# Fitting a nanobody to the ribosomal silencing factor RsfS

The site considered here on RsfS, a ribosomal silencing factor from Bacteroidales, mixes aromatic and aliphatic side chains with charged groups and exposed backbone. A binder must match this uneven surface while compensating for the water it strips from polar atoms. All structures and effects described here come from computational prediction, not measurement.

Target sequence: MTEEIKTLVNKVVETIQDKKGRGITVIDLSDIDGCITKAFVVCEGGSPSQVEAISDNIEEKMRVDLKEKPIKTAGLENCVWVAMDYVDIMVHIFVPETREHYDLEHLWSDAPSEVIPDVD

Starting nanobody: EVQLVESGGGLVQPGGSLRLSCAASGFRFKVYGMAWFRQAPGKEREFVAESGFPGSTSYGASVVGRFTMSRDDSKNTVYLQMNSLRAEDTAVYYCAAHLLFDLSGEYDYWGQGTLVTVSS

A model of the two together, with the target as the first chain:
């Protein structure tokens, strides 16, 4: 993972923590053939309202602090799964039952991953 | 090998109903958006329906209110329930798939199609 990608990932992780997002997992896709991005940042909020708040905070902090905007965001209609495409990284924010169903960590289990401990 | 296999097409009278199925294999079905398209002789291919992110289903204007799309992730299958069929619904119906978080809107996989004929 390049230093440029790490900068994006670290900002997103901090921003998720600010809104008490949980279960933060970073999946490094740099060496996976055919992937459309270099990393996933996966986390969960306890409710659709918290998922929306996390996504809103990510959009704001990435724009203000790094001048980065997602090229597209999906899932805002019901906020059970929000995906934010920053080209070099993609952020996935789930409610718990939806996270368990899609299980991205298992689907990309051949990629290196790091679990970031939850903050109090 | 990726396969999308449509079935359920046939001859039906105006006002009738049909249920199409599309069985998928060879890819991570859970993380793919599934769609139906149709093409009548001499016409451009037309969007019919898409099952995207959870709770996010969209329909083409010509079929909204008459067609219902559903998916069953445990069977890797999507369905199109077509009600109140009209002569203009006559077409070959195609199933298509794209990675949900590839937000370019391009479809990676296509089926061979199933013919629906609406005629008295």
């Amino acid at each position: 993972m390049t230093e440029e990608i790490k900068t994006l990932v670290n900002k997103v992780v901090e921003t998720i923590q600010d809104k008490k997002g949980r279960g933060i997992t970073v999946i490094d896709l740099s060496d996976i053939d055919g992937c459309i991005t270099k990393a996933f940042v996966v986390c969960e909020g306890g409710s659709p309202s918290q998922v929306e708040a996390i996504s809103d905070n990510i959009e704001e902090k990435m724009r203000v602090d790094l001048k980065e905007k997602p090229i597209k965001t999906a899932g805002l209609e019901n906020c059970v799964w929000v995906a934010m495409d920053y080209v070099d990284i993609m952020v996935h924010i789930f409610v718990p039952e939806t996270r368990e169903h899609y299980d991205l960590e298992h689907l990309w289990s051949d990629a290196p991953s790091e679990v970031i401990p939850d903050v109090d | 090998e990726v396969q999308l296999v449509e079935s359920g097409g046939g001859l039906v009278q105006p006002g009738g109903s049909l249920r199409l199925s599309c069985a998928a294999s060879g890819f991570r079905f859970k993380v793919y958006g599934m769609a139906w398209f149709r093409q009548a002789p001499g016409k451009e291919r037309e969007f019919v329906a898409e099952s995207g992110f959870p709770g996010s289903t969209s329909y083409g204007a010509s079929v909204v209110g008459r067609f219902t799309m559903s998916r069953d992730d445990s069977k890797n299958t999507v369905y199109l329930q077509m009600n109140s069929l009209r002569a203009e619904d006559t077409a070959v119906y195609y199933c298509a798939a794209h990675l949900l978080f590839d937000l370019s809107g391009e479809y990676d996989y296509w089926g061979q199609g199933t013919l629906v004929t609406v005629s008295s």

Numbering is sequential along each chain and follows no antibody scheme. Mutations are always in the binder, and each variant is compared with the template, the best design so far.

## P54→E + F101→V

In CDR2, P54 packs against target V80, W81 and Y102, and its backbone hydrogen-bonds to target N78. In CDR3, F101 contacts target F40, W81, H92, L104 and W108. The double variant is predicted to bind worse. It has no reliable pose, so the template stays. Burying a carboxylate or shrinking a hydrophobic side chain could each be responsible.

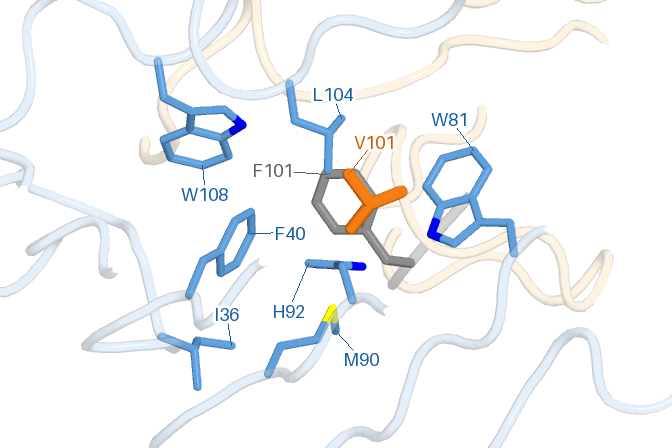
F101→V near target F40, W81, H92 and W108, with the old side chain gray, the new one orange and target residues blue. Only one of the repeated predictions is pictured each time, with dashes for its possible hydrogen bonds; the text follows the consensus of the predictions, so the two can differ.

## G55→A

Binder G55 only grazes target N78. Modeling suggests that alanine here loosens binding. No dependable pose emerges, but the loop may need a backbone conformation that glycine adopts more easily.

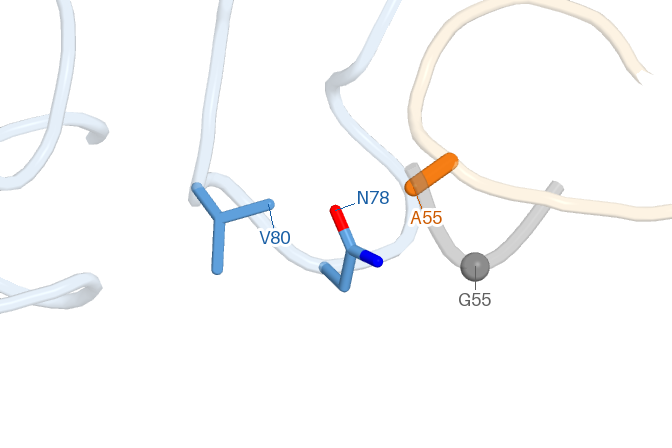
G55→A, laid onto the template's pose, near target N78 and V80.

## L103→K

In CDR3, L103 rests against target K72 and A74. Lysine counts as a loss for predicted binding. Its placement is uncertain, although a positive charge beside target K72 would plausibly be repelled.

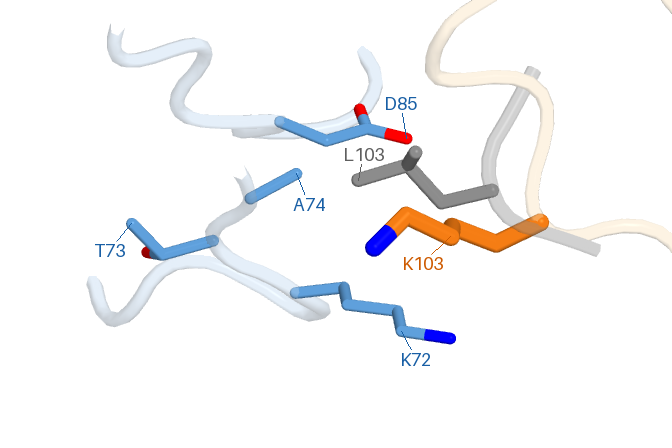
L103→K, laid onto the template's pose, near target K72, A74 and D85.

## F101→I

The ring of binder F101 sits among target F40, W81, H92, L104 and W108. According to the model, isoleucine probably enhances recognition greatly. It keeps these partners and adds target I36, suggesting that a branched aliphatic group fits this hydrophobic pocket better than a flat ring. F101→I enters the template.

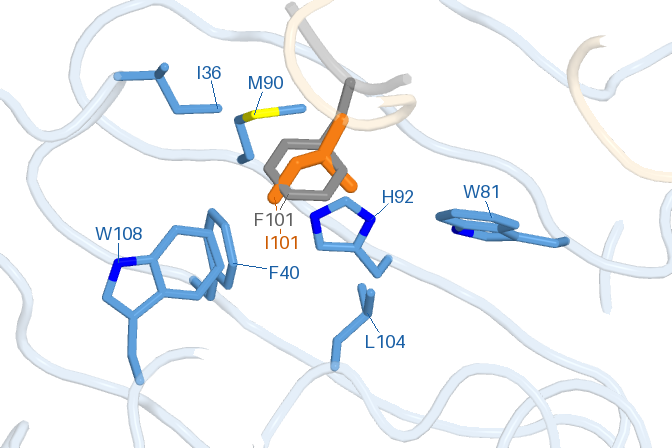
F101→I among target I36, F40, W81, H92, L104 and W108.

## P54→Y

Binder P54 lies against target V80, W81 and Y102 while bonding to N78. With tyrosine, predicted engagement is sharply reduced. The variant cannot be placed with confidence, perhaps because the large ring crowds the site and the loop loses proline's rigidity.

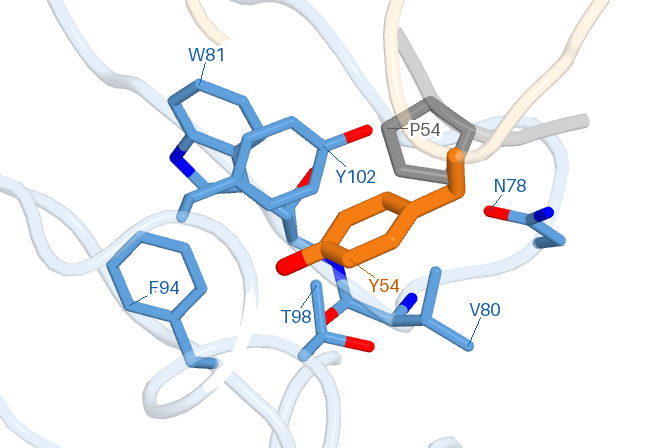
P54→Y, laid onto the template's pose, near target N78, V80, W81 and Y102.

## V31→I

In CDR1, V31 touches target L107. The isoleucine variant is predicted to bind better. Its partner is unchanged, so the added methylene may simply fill the space more completely. V31→I is carried forward.

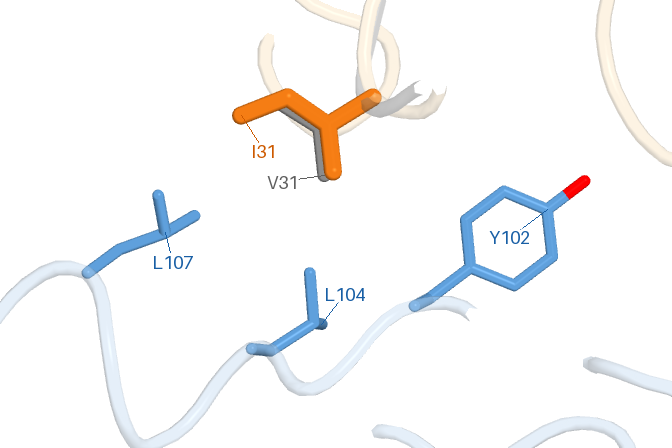
V31→I beside target Y102, L104 and L107.

## K30→G + D108→Q

Binder K30 leans on target H101 and hydrogen-bonds to its backbone, whereas binder D108 makes no lasting contact. The modeled complex suggests that the pair of mutations tightens binding. G30 merely brushes target Y102, Q108 still has no steady partner, and binder L103 gains contact with target A83. A small shift in seating might explain the gain, but neither mutation can be credited alone. Both join the template.

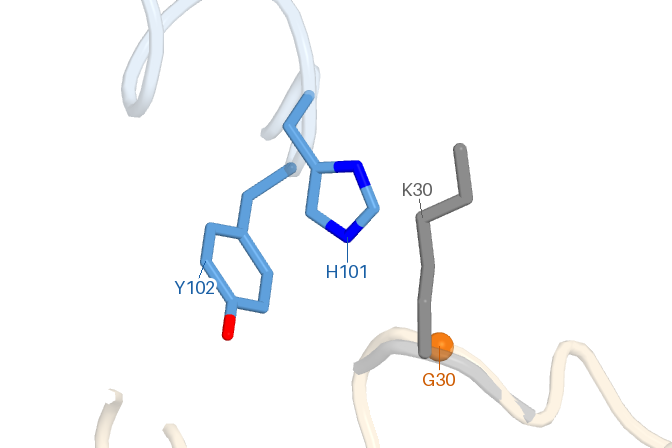
K30→G beside target H101 and Y102.

## F53→Y

In CDR2, F53 covers target A74, W81 and A83. Tyrosine is a major setback for predicted binding. No trustworthy pose results. Since the only addition is a hydroxyl, the patch likely lacks either room or a hydrogen-bond partner for it.

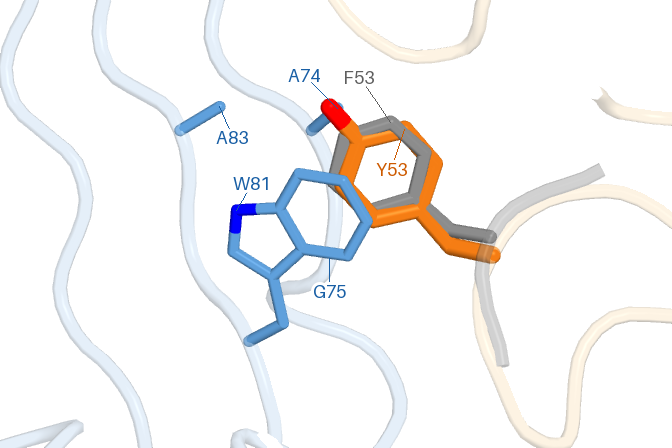
F53→Y near target A74, G75, W81 and A83.

## G30→Y

Binder G30 makes only glancing contact with target Y102. In the model, tyrosine probably leaves recognition about the same. Binder Y30 and I31 now both pack against target Y102, while binder R28 gains contact with target L107 but loses its hydrogen bond to the target Y102 backbone. These changes may cancel, and the template keeps glycine.

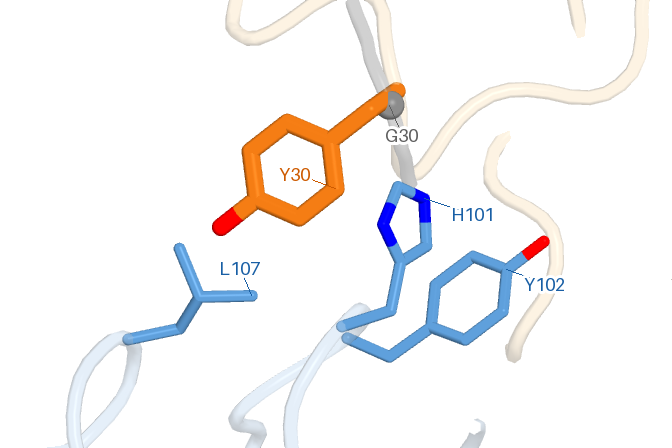
G30→Y near target H101, Y102 and L107.

## I101→T

Binder I101 contacts target I36, F40, W81, H92, L104 and W108. With threonine, computed engagement falls steeply. T101 retains all these partners except target I36, and binder I31 gains target W81, Y102 and L104. The extra contacts apparently cannot compensate for a smaller, polar side chain in a hydrophobic pocket.

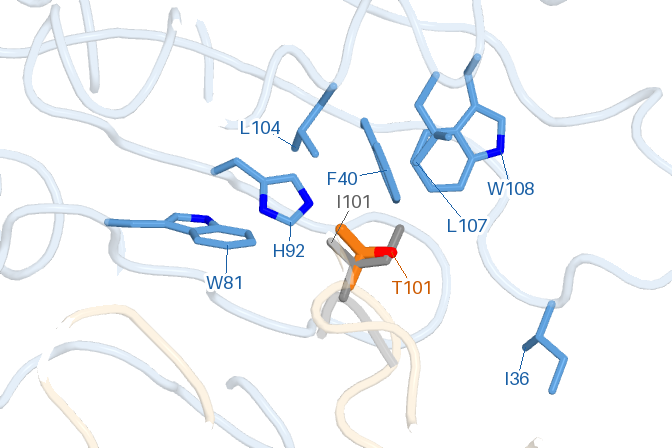
I101→T among target I36, F40, W81, H92, L104 and W108.

## F53→Y + I101→R

Binder F53 lies over target A74 and A83, binder I101 fills the pocket around target F40, and both touch target W81. This variant is predicted to bind far worse. Its pose is unresolved. F53→Y is already costly alone, and burying arginine's charge probably adds another difficulty.

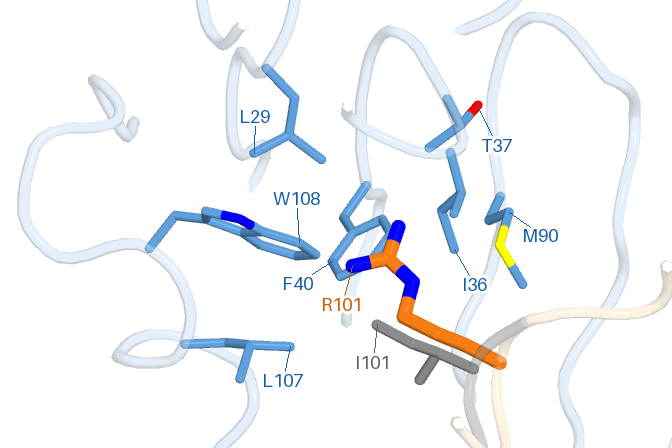
I101→R, laid onto the template's pose, near target I36, F40, M90 and W108.

## G30→F + P54→Y

Binder G30 skims target Y102, while binder P54 meets target N78, V80, W81 and Y102. Modeling suggests that these mutations loosen binding greatly. No reliable arrangement is found. P54→Y is the likelier cause, since it is damaging alone and position 30 tolerates the similar ring of tyrosine.

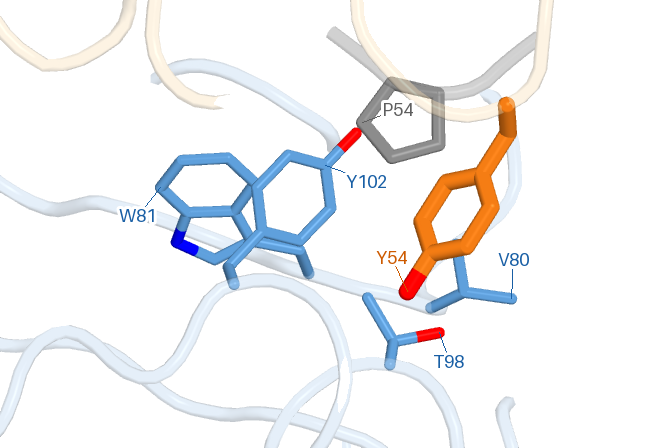
P54→Y, laid onto the template's pose, near target V80, W81, T98 and Y102.

## I101→F

This mutation restores the starting residue where binder I101 spans the pocket that includes target I36 and W81. The reversal is a loss for predicted binding. F101 keeps target I36 and adds L107 but loses W81, while binder R28 also gains target L107. Reaching target I36 is therefore not enough, and isoleucine's advantage more likely lies in its overall shape.

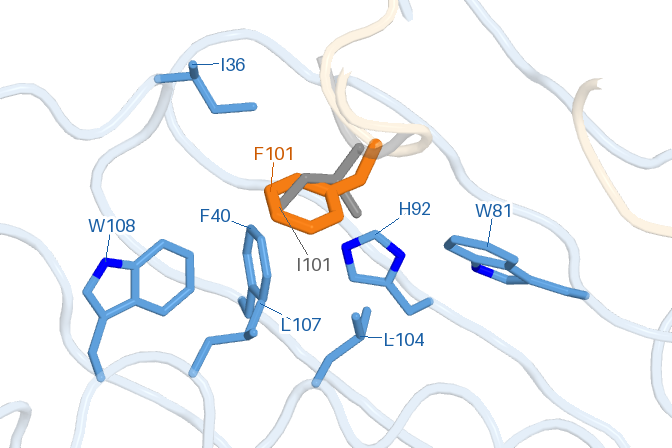
I101→F among target I36, F40, W81, L107 and W108.

## G30→F + L103→K

Binder G30 scarcely reaches target Y102, and binder L103 now contacts target K72, A74, A83 and M90. According to the model, the combination probably impairs recognition severely. The contacts cannot be assigned, but suspicion falls on lysine, which is also unfavorable alone in the starting design.

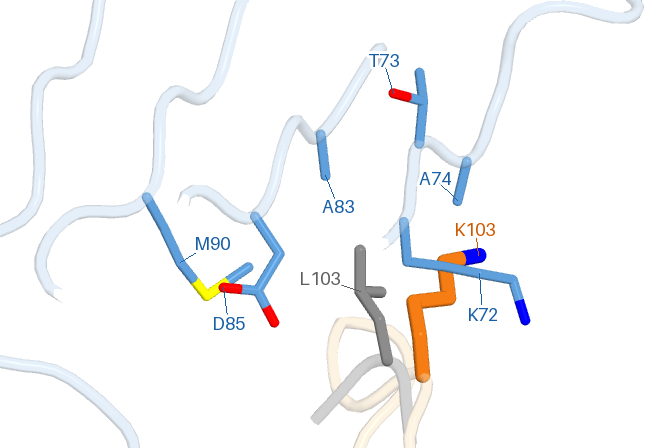
L103→K, laid onto the template's pose, near target K72, A74, A83 and M90.

## P54→I

Binder P54 nestles against target V80, W81 and Y102, with its backbone bonded to target N78. With isoleucine, predicted engagement is much reduced. There is no convincing pose, and hydrophobicity alone seems unable to replace proline's compact ring.

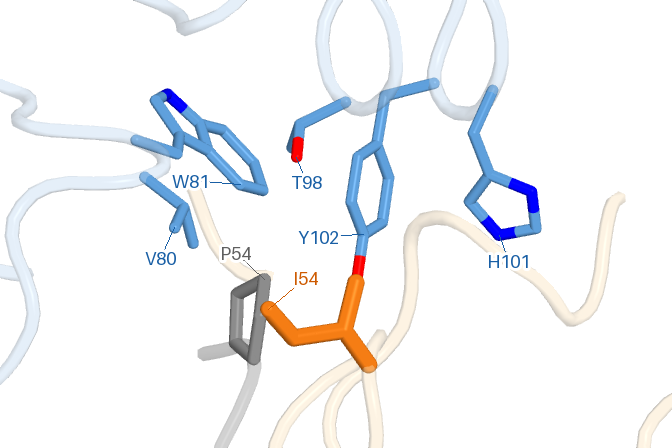
P54→I, laid onto the template's pose, near target V80, W81 and Y102.

## R28→H + L103→E

Binder R28 hydrogen-bonds to the backbone of target Y102 and D103, while binder L103 covers target K72, A74, A83 and M90. The variant is expected to bind far worse. It has no well-defined pose. Histidine may be too short to keep those bonds, and glutamate may be costly to bury despite the nearby target K72, but the effects cannot be separated.

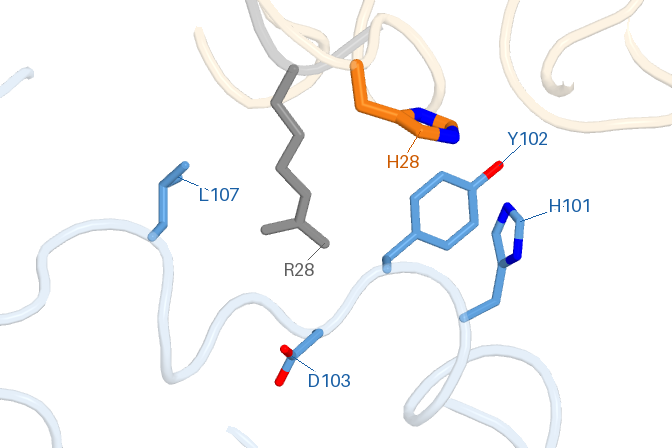
R28→H, laid onto the template's pose, near target Y102, D103 and L107.

## P54→L

Leucine replaces the binder proline that adjoins target N78, V80, W81 and Y102. The model suggests much looser binding. The new contacts are uncertain, but similar results with tyrosine and isoleucine point to a need for proline's small size or constrained backbone.

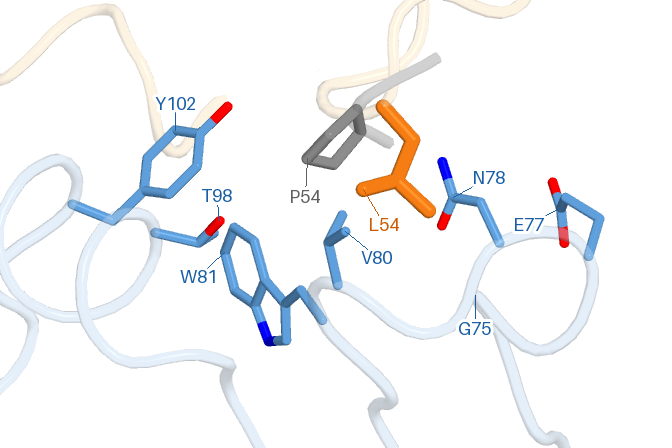
P54→L near target N78, V80, W81 and Y102.

## L103→Y

Binder L103 occupies the surface formed by target K72, A74, A83 and M90. Tyrosine is a heavy loss for predicted binding. No secure pose is obtained. Because tyrosine is uncharged, shape or polarity probably matters here as well as charge.

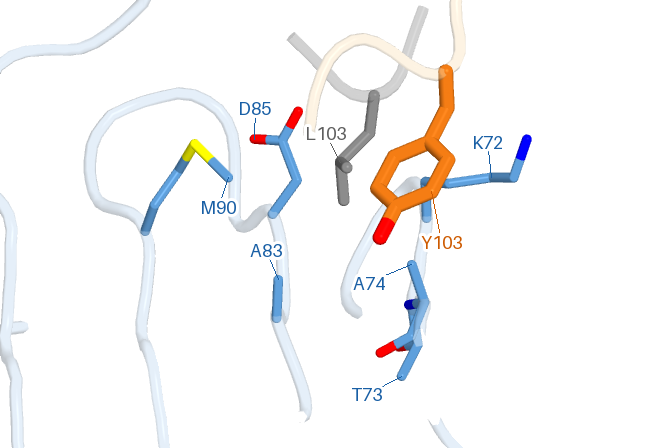
L103→Y, laid onto the template's pose, near target K72, A74, A83 and M90.

## L100→K

In CDR3, L100 presses against target W81. In the model, lysine probably impairs recognition greatly. The pose is doubtful, but a likely cost is replacing a nonpolar cover for the indole ring with a charged group that prefers water.

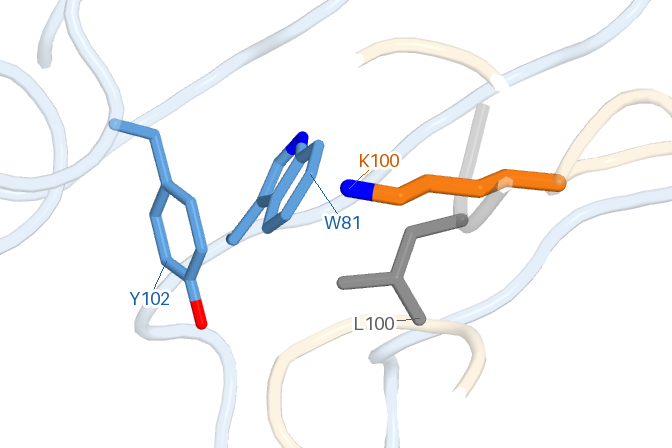
L100→K beside target W81 and Y102.

## K30→G + V31→I + F101→I + D108→Q

The best design carries these four mutations. It is predicted to bind far better than the starting nanobody, with moderate confidence in the modeled interface.

Final sequence: EVQLVESGGGLVQPGGSLRLSCAASGFRFGIYGMAWFRQAPGKEREFVAESGFPGSTSYGASVVGRFTMSRDDSKNTVYLQMNSLRAEDTAVYYCAAHLLIDLSGEYQYWGQGTLVTVSS

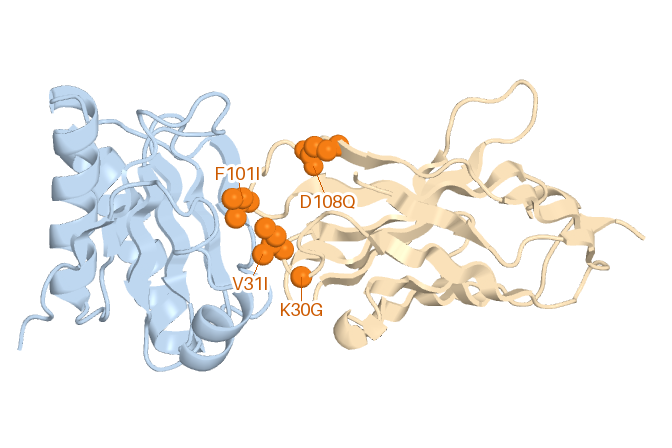
The final complex, with the target pale blue, the binder pale orange and side chains that differ from the start as orange spheres.

## What RsfS asks of a binder

The predictions favor closely fitted nonpolar side chains around target W81, supplied by binder F53, P54, L100 and I101. Isoleucine is preferred at 101 over both phenylalanine and threonine. CDR2 fares best with phenylalanine at 53, proline at 54 and glycine at 55. On the flanks, binder L103 covers the strand surface around target A74, and binder I31 meets target L107.

Binder R28 contributes hydrogen bonds to the target backbone, although their value is not isolated, and position 30 accepts either glycine or tyrosine. The predictions argue against charge at binder positions 100 and 103, polar groups at 53 and 101, tyrosine at 103, and larger replacements for the proline at 54.